# A minibinder against a gammaproteobacterial cytoplasmic protein

The target is a cytoplasmic protein from Gammaproteobacteria, possibly a single domain of it. Its binding site spans several strands, their connecting loops and a helix near the C terminus. All structures and outcomes here are computed rather than measured, and real binding may differ.

Target sequence: MLVATGVNEKLGVNMSWEIKTLAVLLDKDENLAVSQEGDCLFLTSEHGIDAYVSLGGEQIIVESLLFAMSQVSNTAALNEAVLRSHKLFPLTTVGIVSVDGTEYYAAFGALSVNSSEDDIRLEIDFLFQNIEDMLDTYEEFIN

Starting binder: MKKSKIEKLRDVQREANEKLRALPDEISDLAEEFRELTGNDDRDDVAEYVMENLPEENREFIRSFFGVR

Backbone model:
Amino acid sequence: MLVATGVNEKLGVNMSWEIKTLAVLLDKDENLAVSQEGDCLFLTSEHGIDAYVSLGGEQIIVESLLFAMSQVSNTAALNEAVLRSHKLFPLTTVGIVSVDGTEYYAAFGALSVNSSEDDIRLEIDFLFQNIEDMLDTYEEFIN
Amino acid sequence: MKKSKIEKLRDVQREANEKLRALPDEISDLAEEFRELTGNDDRDDVAEYVMENLPEENREFIRSFFGVR
């Protein structure tokens, strides 16, 4: 019998999440497709939106690309809009990431590796909802 | 009401994340290679090996992936 996730809260032990235990947790959600690839997870929502999960030391990062910087008509204007408005999207923010020399705007959230199961599920639910809302909100900046 | 542009942006977003997927896979493969060759699982040392074996343009992504400076 596998001891399930959530032991961190039940026993009061400082057990940190690992990719394997996150995969078990998230695979319980019938509305997510979860695939583990070594040190990370790939998630797909029921609406076909992709995200990935990684563990960088003390934090869990859940991140998804929004669009390429080259698709933005005025990056200075969008950057200011993001900086002024990202708090309108609960538990998600926007950054710029470089992947193989191409720059993208990305939505992401960060959690402690000691977060509760409920906090992790909530973050992921908000991430996928916020991606849709961000695409809609920032659409005017995209060619 | 006007959903066609949003649907187009979702397709672009999906394509971007398909390209993103290849990089974490390569990072994970190299990390496992280093650990198998050396028996060393130190995050800084793993990240350095990965950065030495991928194009320099990915160094910020790799540092973020492993949570190293």

The 69-residue binder lays helix 1 across the site, from the target's E139 to its E37. Helix 3 meets the target's Y52 and V99, and helix 2 reaches its G57. Each design is made from, and compared with, the best so far, called the working design. Mutations always refer to the binder.

## Helix 1 and the target's strands

The first design carries V12→Y, and predicted affinity improves greatly. In helix 1, valine only grazes the target's Q71. Tyrosine rests against the target's F67, Q71 and I142 and hydrogen-bonds to the backbone of N143, so it probably fills space that valine leaves empty. This becomes the working design.

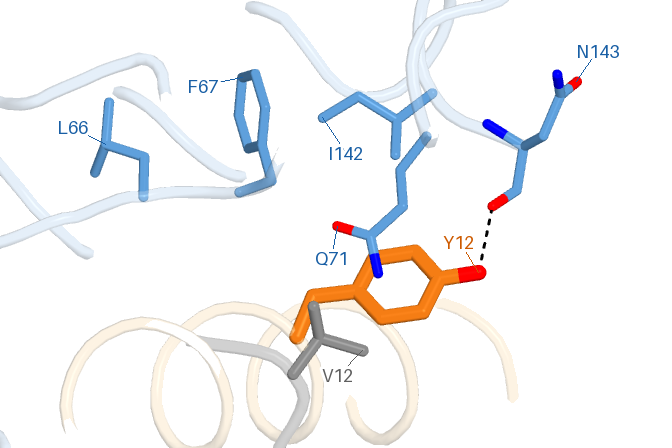
V12→Y near the target's F67, Q71, I142 and N143, with the old side chain gray, the new one orange and target residues blue. Dashes in these pictures mark polar contacts in a single prediction; the text counts only contacts that most of the models share.

L20→V + F61→K + F66→L is predicted to be strongly unfavorable. L20 in helix 1 and F61 in helix 3 originally share the target's Y52 and V99, while F66 lies at the fringe. The mutant cannot be placed reliably on the target. Putting a charge on this nonpolar patch is a plausible cause, but the effects cannot be separated. The mutations are dropped.

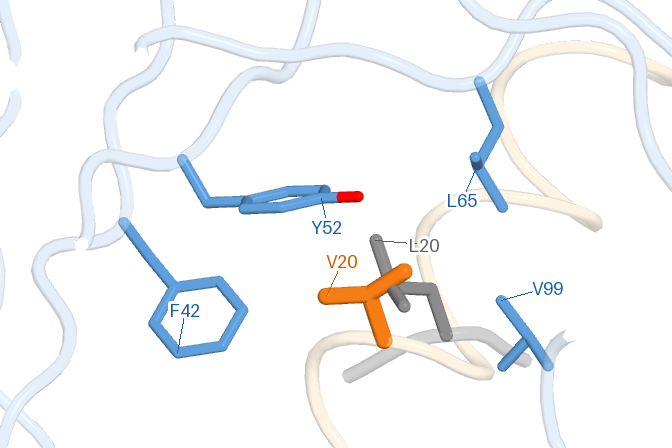
L20→V beside the target's F42, Y52, L65 and V99.

With S28→I, the expected outcome is a steep decline. This helix 1 serine hydrogen-bonds to the backbone of the target's E37 and D39, whereas isoleucine only leans on E37 and G38. Losing the hydroxyl may leave those backbone groups without a partner. Serine stays.

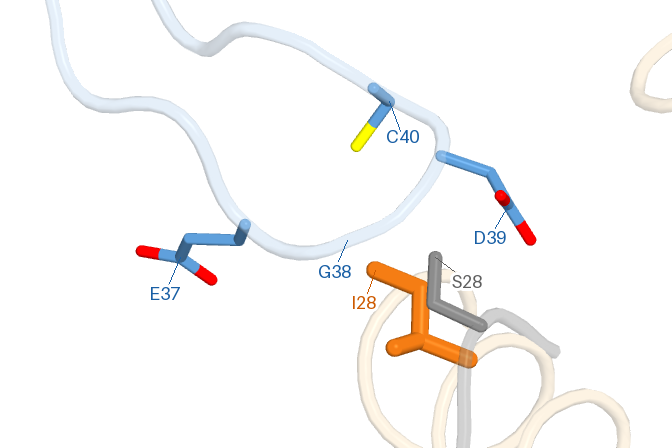
S28→I beside the target's E37, G38, D39 and C40.

K19→Q + L20→V + F61→K is modelled as highly unfavorable and is discarded. K19 originally just brushes the target's V99 and Y104, and again no reliable complex emerges. The recurrence of L20→V and F61→K points to that pair without distinguishing between them.

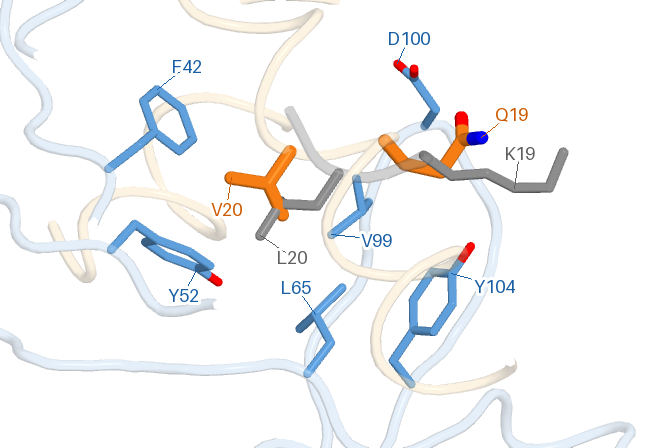
L20→V and K19→Q near the target's Y52, L65, V99 and Y104.

Next comes Y12→M + L20→A + P24→I, and predicted affinity improves. Methionine keeps only the contact with the target's Q71, and alanine keeps Y52 and L65 but loses V99. Proline meets only the target's F42, while isoleucine covers C40, F42 and Y52. Elsewhere, the binder's R10 gains the target's H47 and I49, and S28 loses its bond to D39.

Isoleucine offers more nonpolar surface and restores the backbone NH that proline lacks in a helix. That may explain the gain, although no mutation is isolated. All three enter the working design.

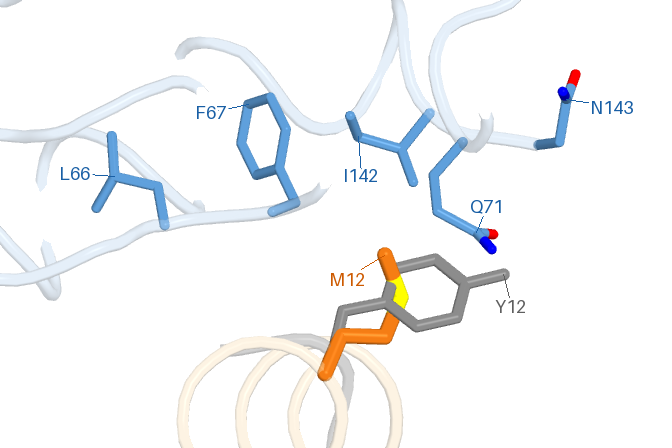
Y12→M near the target's F67, Q71, I142 and N143.

## The acidic edge and helix 3

D25→R is neutral for predicted binding. In helix 1, aspartate sits close to the like charge of the target's E37, and arginine turns this into a salt bridge. Water may screen the pair enough that it matters little. D25 stays.

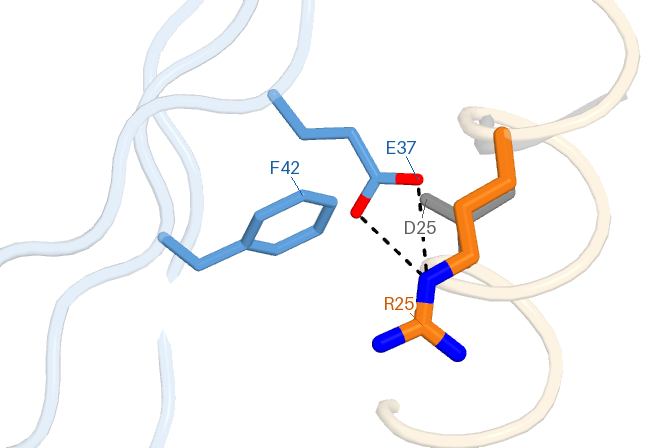
D25→R beside the target's E37 and F42.

Making D25→L instead brings no expected change. Leucine removes the repulsion and lies against the target's E37 and F42, while the binder's L9 and S28 each lose some packing. It is not adopted.

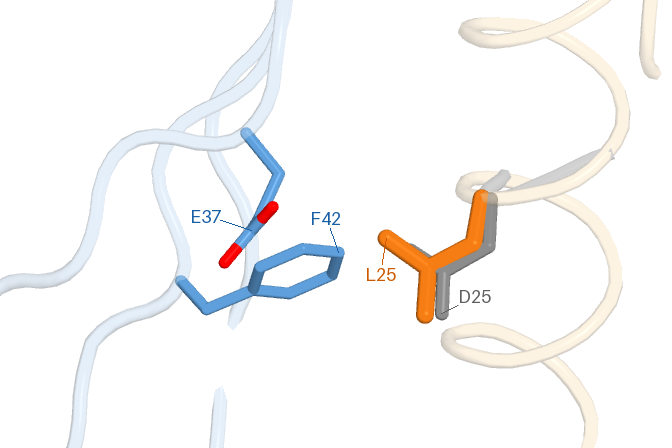
D25→L beside the target's E37 and F42.

R63→K has no appreciable modelled effect and is set aside. Neither side chain at this helix 3 position makes a lasting contact with the target, and the charge is conserved.

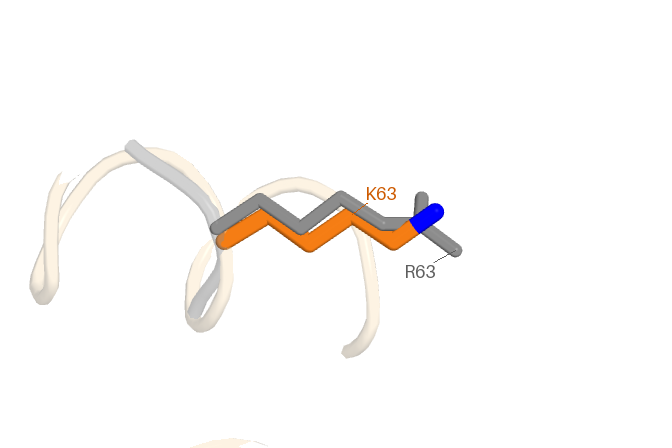
R63→K, with no target residue close enough to draw.

S28→I is tried on the current working design, and predicted affinity is maintained. Isoleucine still touches the target's E37 but gives up the backbone hydrogen bond. Serine has already lost its bond to D39 in this background, which may be why the same mutation now costs so little. S28 is retained.

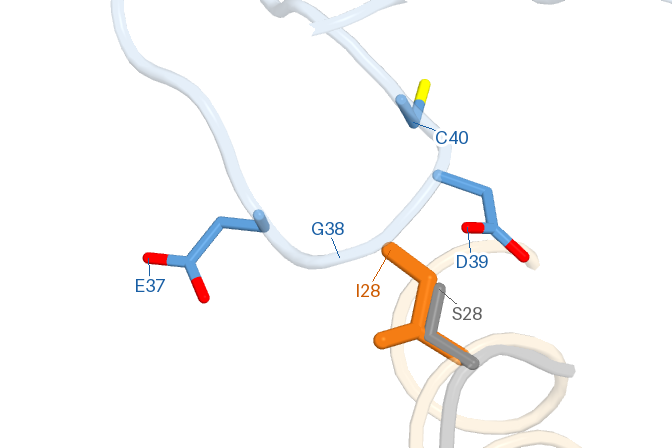
S28→I near the target's E37, G38, D39 and C40.

## Along the face of helix 1

A16→S is predicted to be neutral. Serine occupies alanine's place against the target's L65 and Y104, and the binder's K19 also settles on Y104. A small hydroxyl apparently fits, but alanine stays.

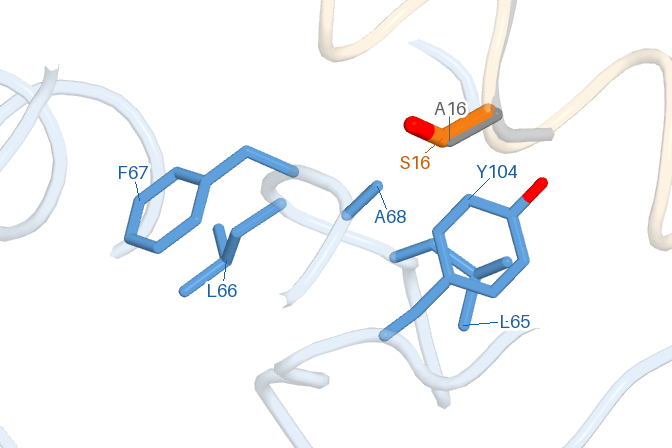
A16→S beside the target's L65, F67 and Y104.

With R10→L + K19→H + R43→N, no change in binding is expected. Leucine gives up arginine's salt bridge to the target's E132 and its bond to the H47 backbone, but keeps I49 and adds L135. Position 19 remains peripheral, and position 43 in helix 2 draws back from the target's G57. Nonpolar packing may offset the lost polar contacts. None is kept.

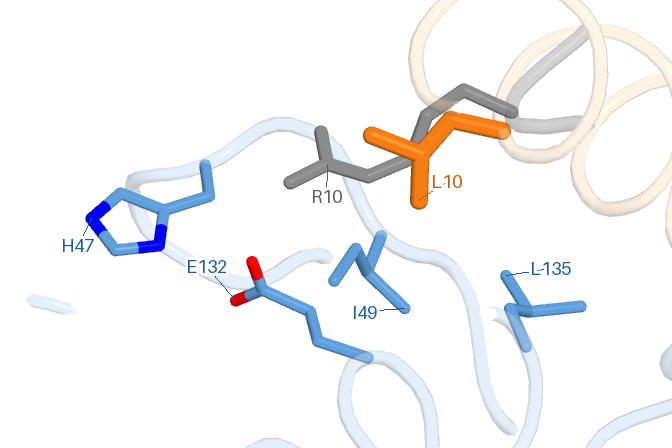
R10→L among the target's H47, I49, E132 and L135.

D25→N has no real effect on modelled binding. The uncharged amide hydrogen-bonds to the target's E37, and the binder's R21 forms a salt bridge there, while S28 switches its bond from E37 to D39. Relieving the repulsion again seems to buy little, and D25 remains.

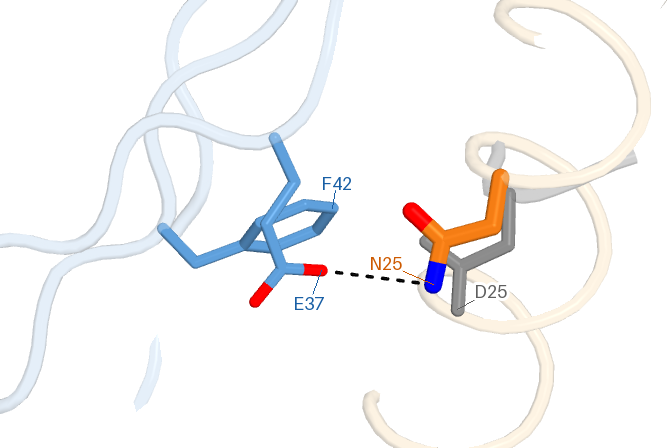
D25→N beside the target's E37 and F42.

For R10→E + L23→I + F61→H, predicted affinity falls sharply. Glutamate loses the target's H47, I49 and E132, and brings negative charge to an acidic region. Isoleucine scarcely reaches the target's V99, which leucine covers, and histidine keeps V99 but loses Y52. Because arginine seemed dispensable earlier, the new charge or the thinner nonpolar packing is a likelier cause than the lost salt bridge alone. The set is dropped.

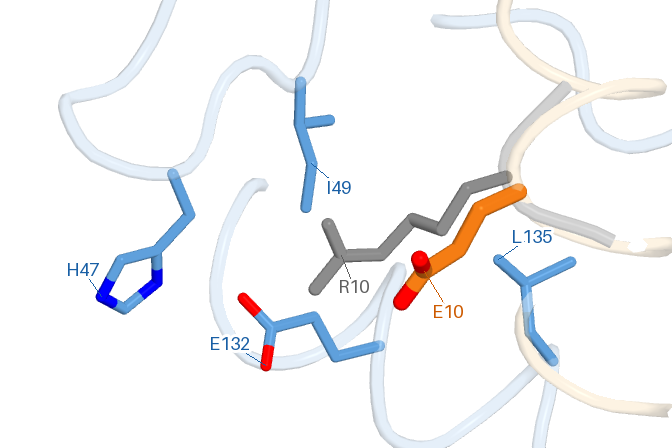
R10→E among the target's H47, I49, E132 and L135.

K5→H + Q13→H + R21→G is neutral in the prediction. H5 stays on the target's E139 but loses the bond to the I142 backbone. H13 preserves glutamine's bonds to the backbone of the target's D50 and L65, trading S64 and L66 for I49. Glycine gives up the target's S35 and most contact with F42. The preserved backbone bonds may be what keeps the helix seated. The working design is unchanged.

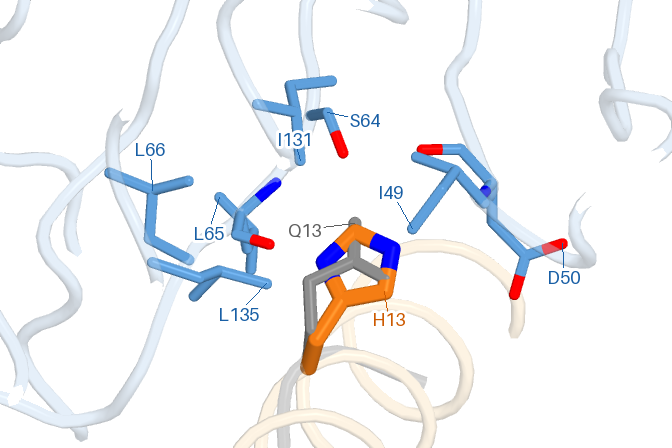
Q13→H near the target's I49, D50, S64, L65 and L66.

After A16→R + L23→K + D25→E, the expected outcome is a decline. R16 adds contact with the target's F67 and a hydrogen bond to Q71, K23 adds a salt bridge to D100, and E25 still faces E37. Meanwhile the binder's F61 loses the target's Y52. Bulky charged groups may disturb the nonpolar packing, though the contacts do not establish a cause. These mutations are not kept.

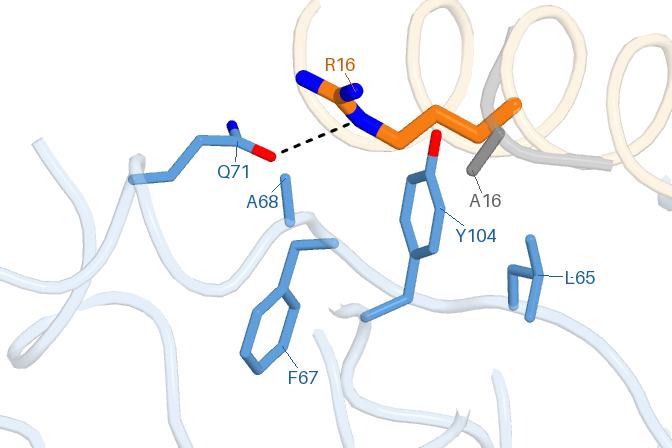
A16→R beside the target's L65, F67, Q71 and Y104.

A20→L has no clear effect on computed binding. Leucine meets the same target residues as alanine, Y52 and L65, while the binder's I24 loses C40 and its F61 loses V99. This suggests that the earlier gain owes more to position 12 or 24 than to position 20. Alanine stays.

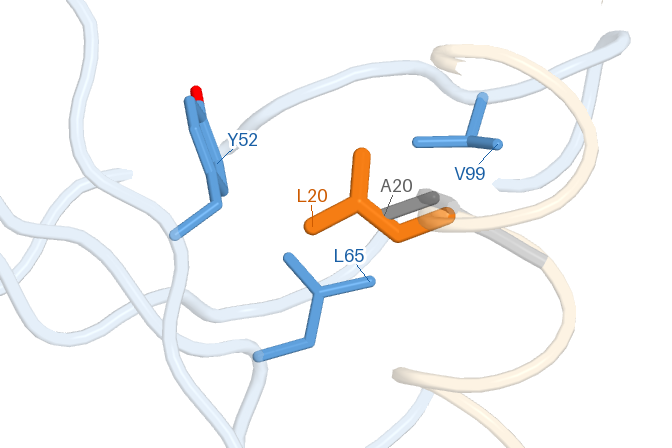
A20→L beside the target's Y52, L65 and V99.

## Around the rim

L9→I + R35→F + E57→K leaves predicted affinity about the same and is not adopted. I9 keeps the target's L135, E139 and I142. F35 forfeits the salt bridge to the target's D39, and K57 in helix 3 lies on D100 and G101 as glutamate does. These rim charges appear to matter little, unless their effects cancel.

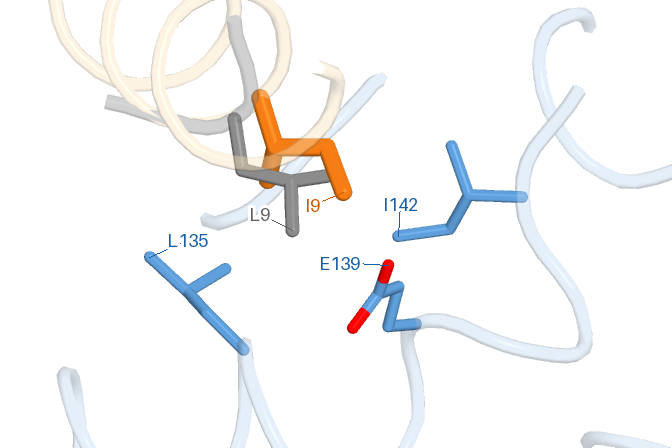
L9→I beside the target's L135, E139 and I142.

E26→D is expected to be neutral. The shorter helix 1 side chain withdraws from the like charge of the target's D100 and makes no stable contact. That repulsion is probably weak, and E26 stays.

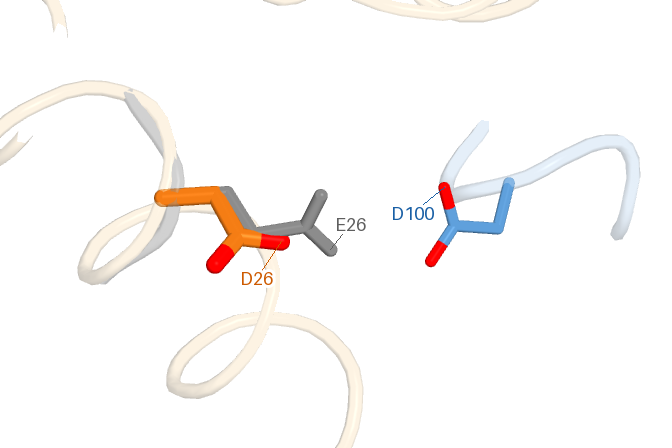
E26→D near the target's D100.

With F65→W, modelled binding does not change. In helix 3, phenylalanine lies on the target's D39, C40 and S54, while the larger tryptophan shifts to V53 and S54. Either ring seems acceptable, and F65 is kept.

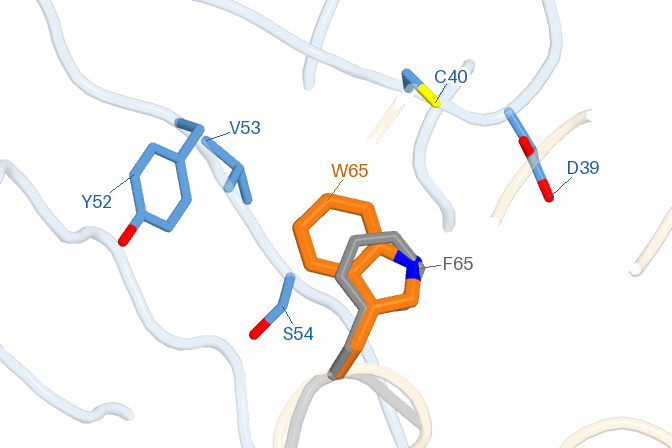
F65→W near the target's D39, C40, V53 and S54.

## What the target wants

The best design differs from the start by V12→M + L20→A + P24→I and is predicted to bind far better, with a confidently modelled interface.

Final binder: MKKSKIEKLRDMQREANEKARALIDEISDLAEEFRELTGNDDRDDVAEYVMENLPEENREFIRSFFGVR

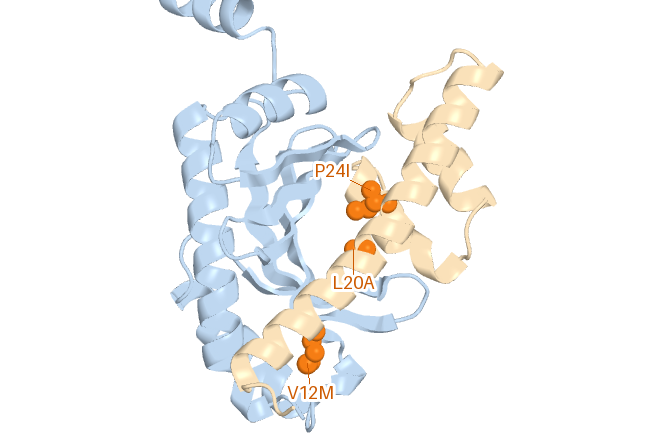
The final complex, with the target pale blue, the binder pale orange and side chains that differ from the start as orange spheres.

The predictions favor nonpolar coverage of the target's C40, F42, Y52, L65 and V99, supplied by the binder's I24, L23, F61 and alanine or leucine at 20. Binder position 12 favors a longer side chain than valine, such as tyrosine or methionine, near the target's Q71. Position 16 accommodates alanine or serine, 9 leucine or isoleucine, and 65 an aromatic ring. Glutamine or histidine at 13, together with N17, supplies hydrogen bonds to the target's strand backbone.

The predictions disfavor combinations that put lysine or histidine at binder position 61, valine at 20, glutamate at 10, or long basic residues at 16 and 23, although none of these is tested alone. Serine is the safer choice at 28, where the predicted cost of isoleucine depends on the background. Adjusting rim charges, as at 25 and 26, offers little expected gain.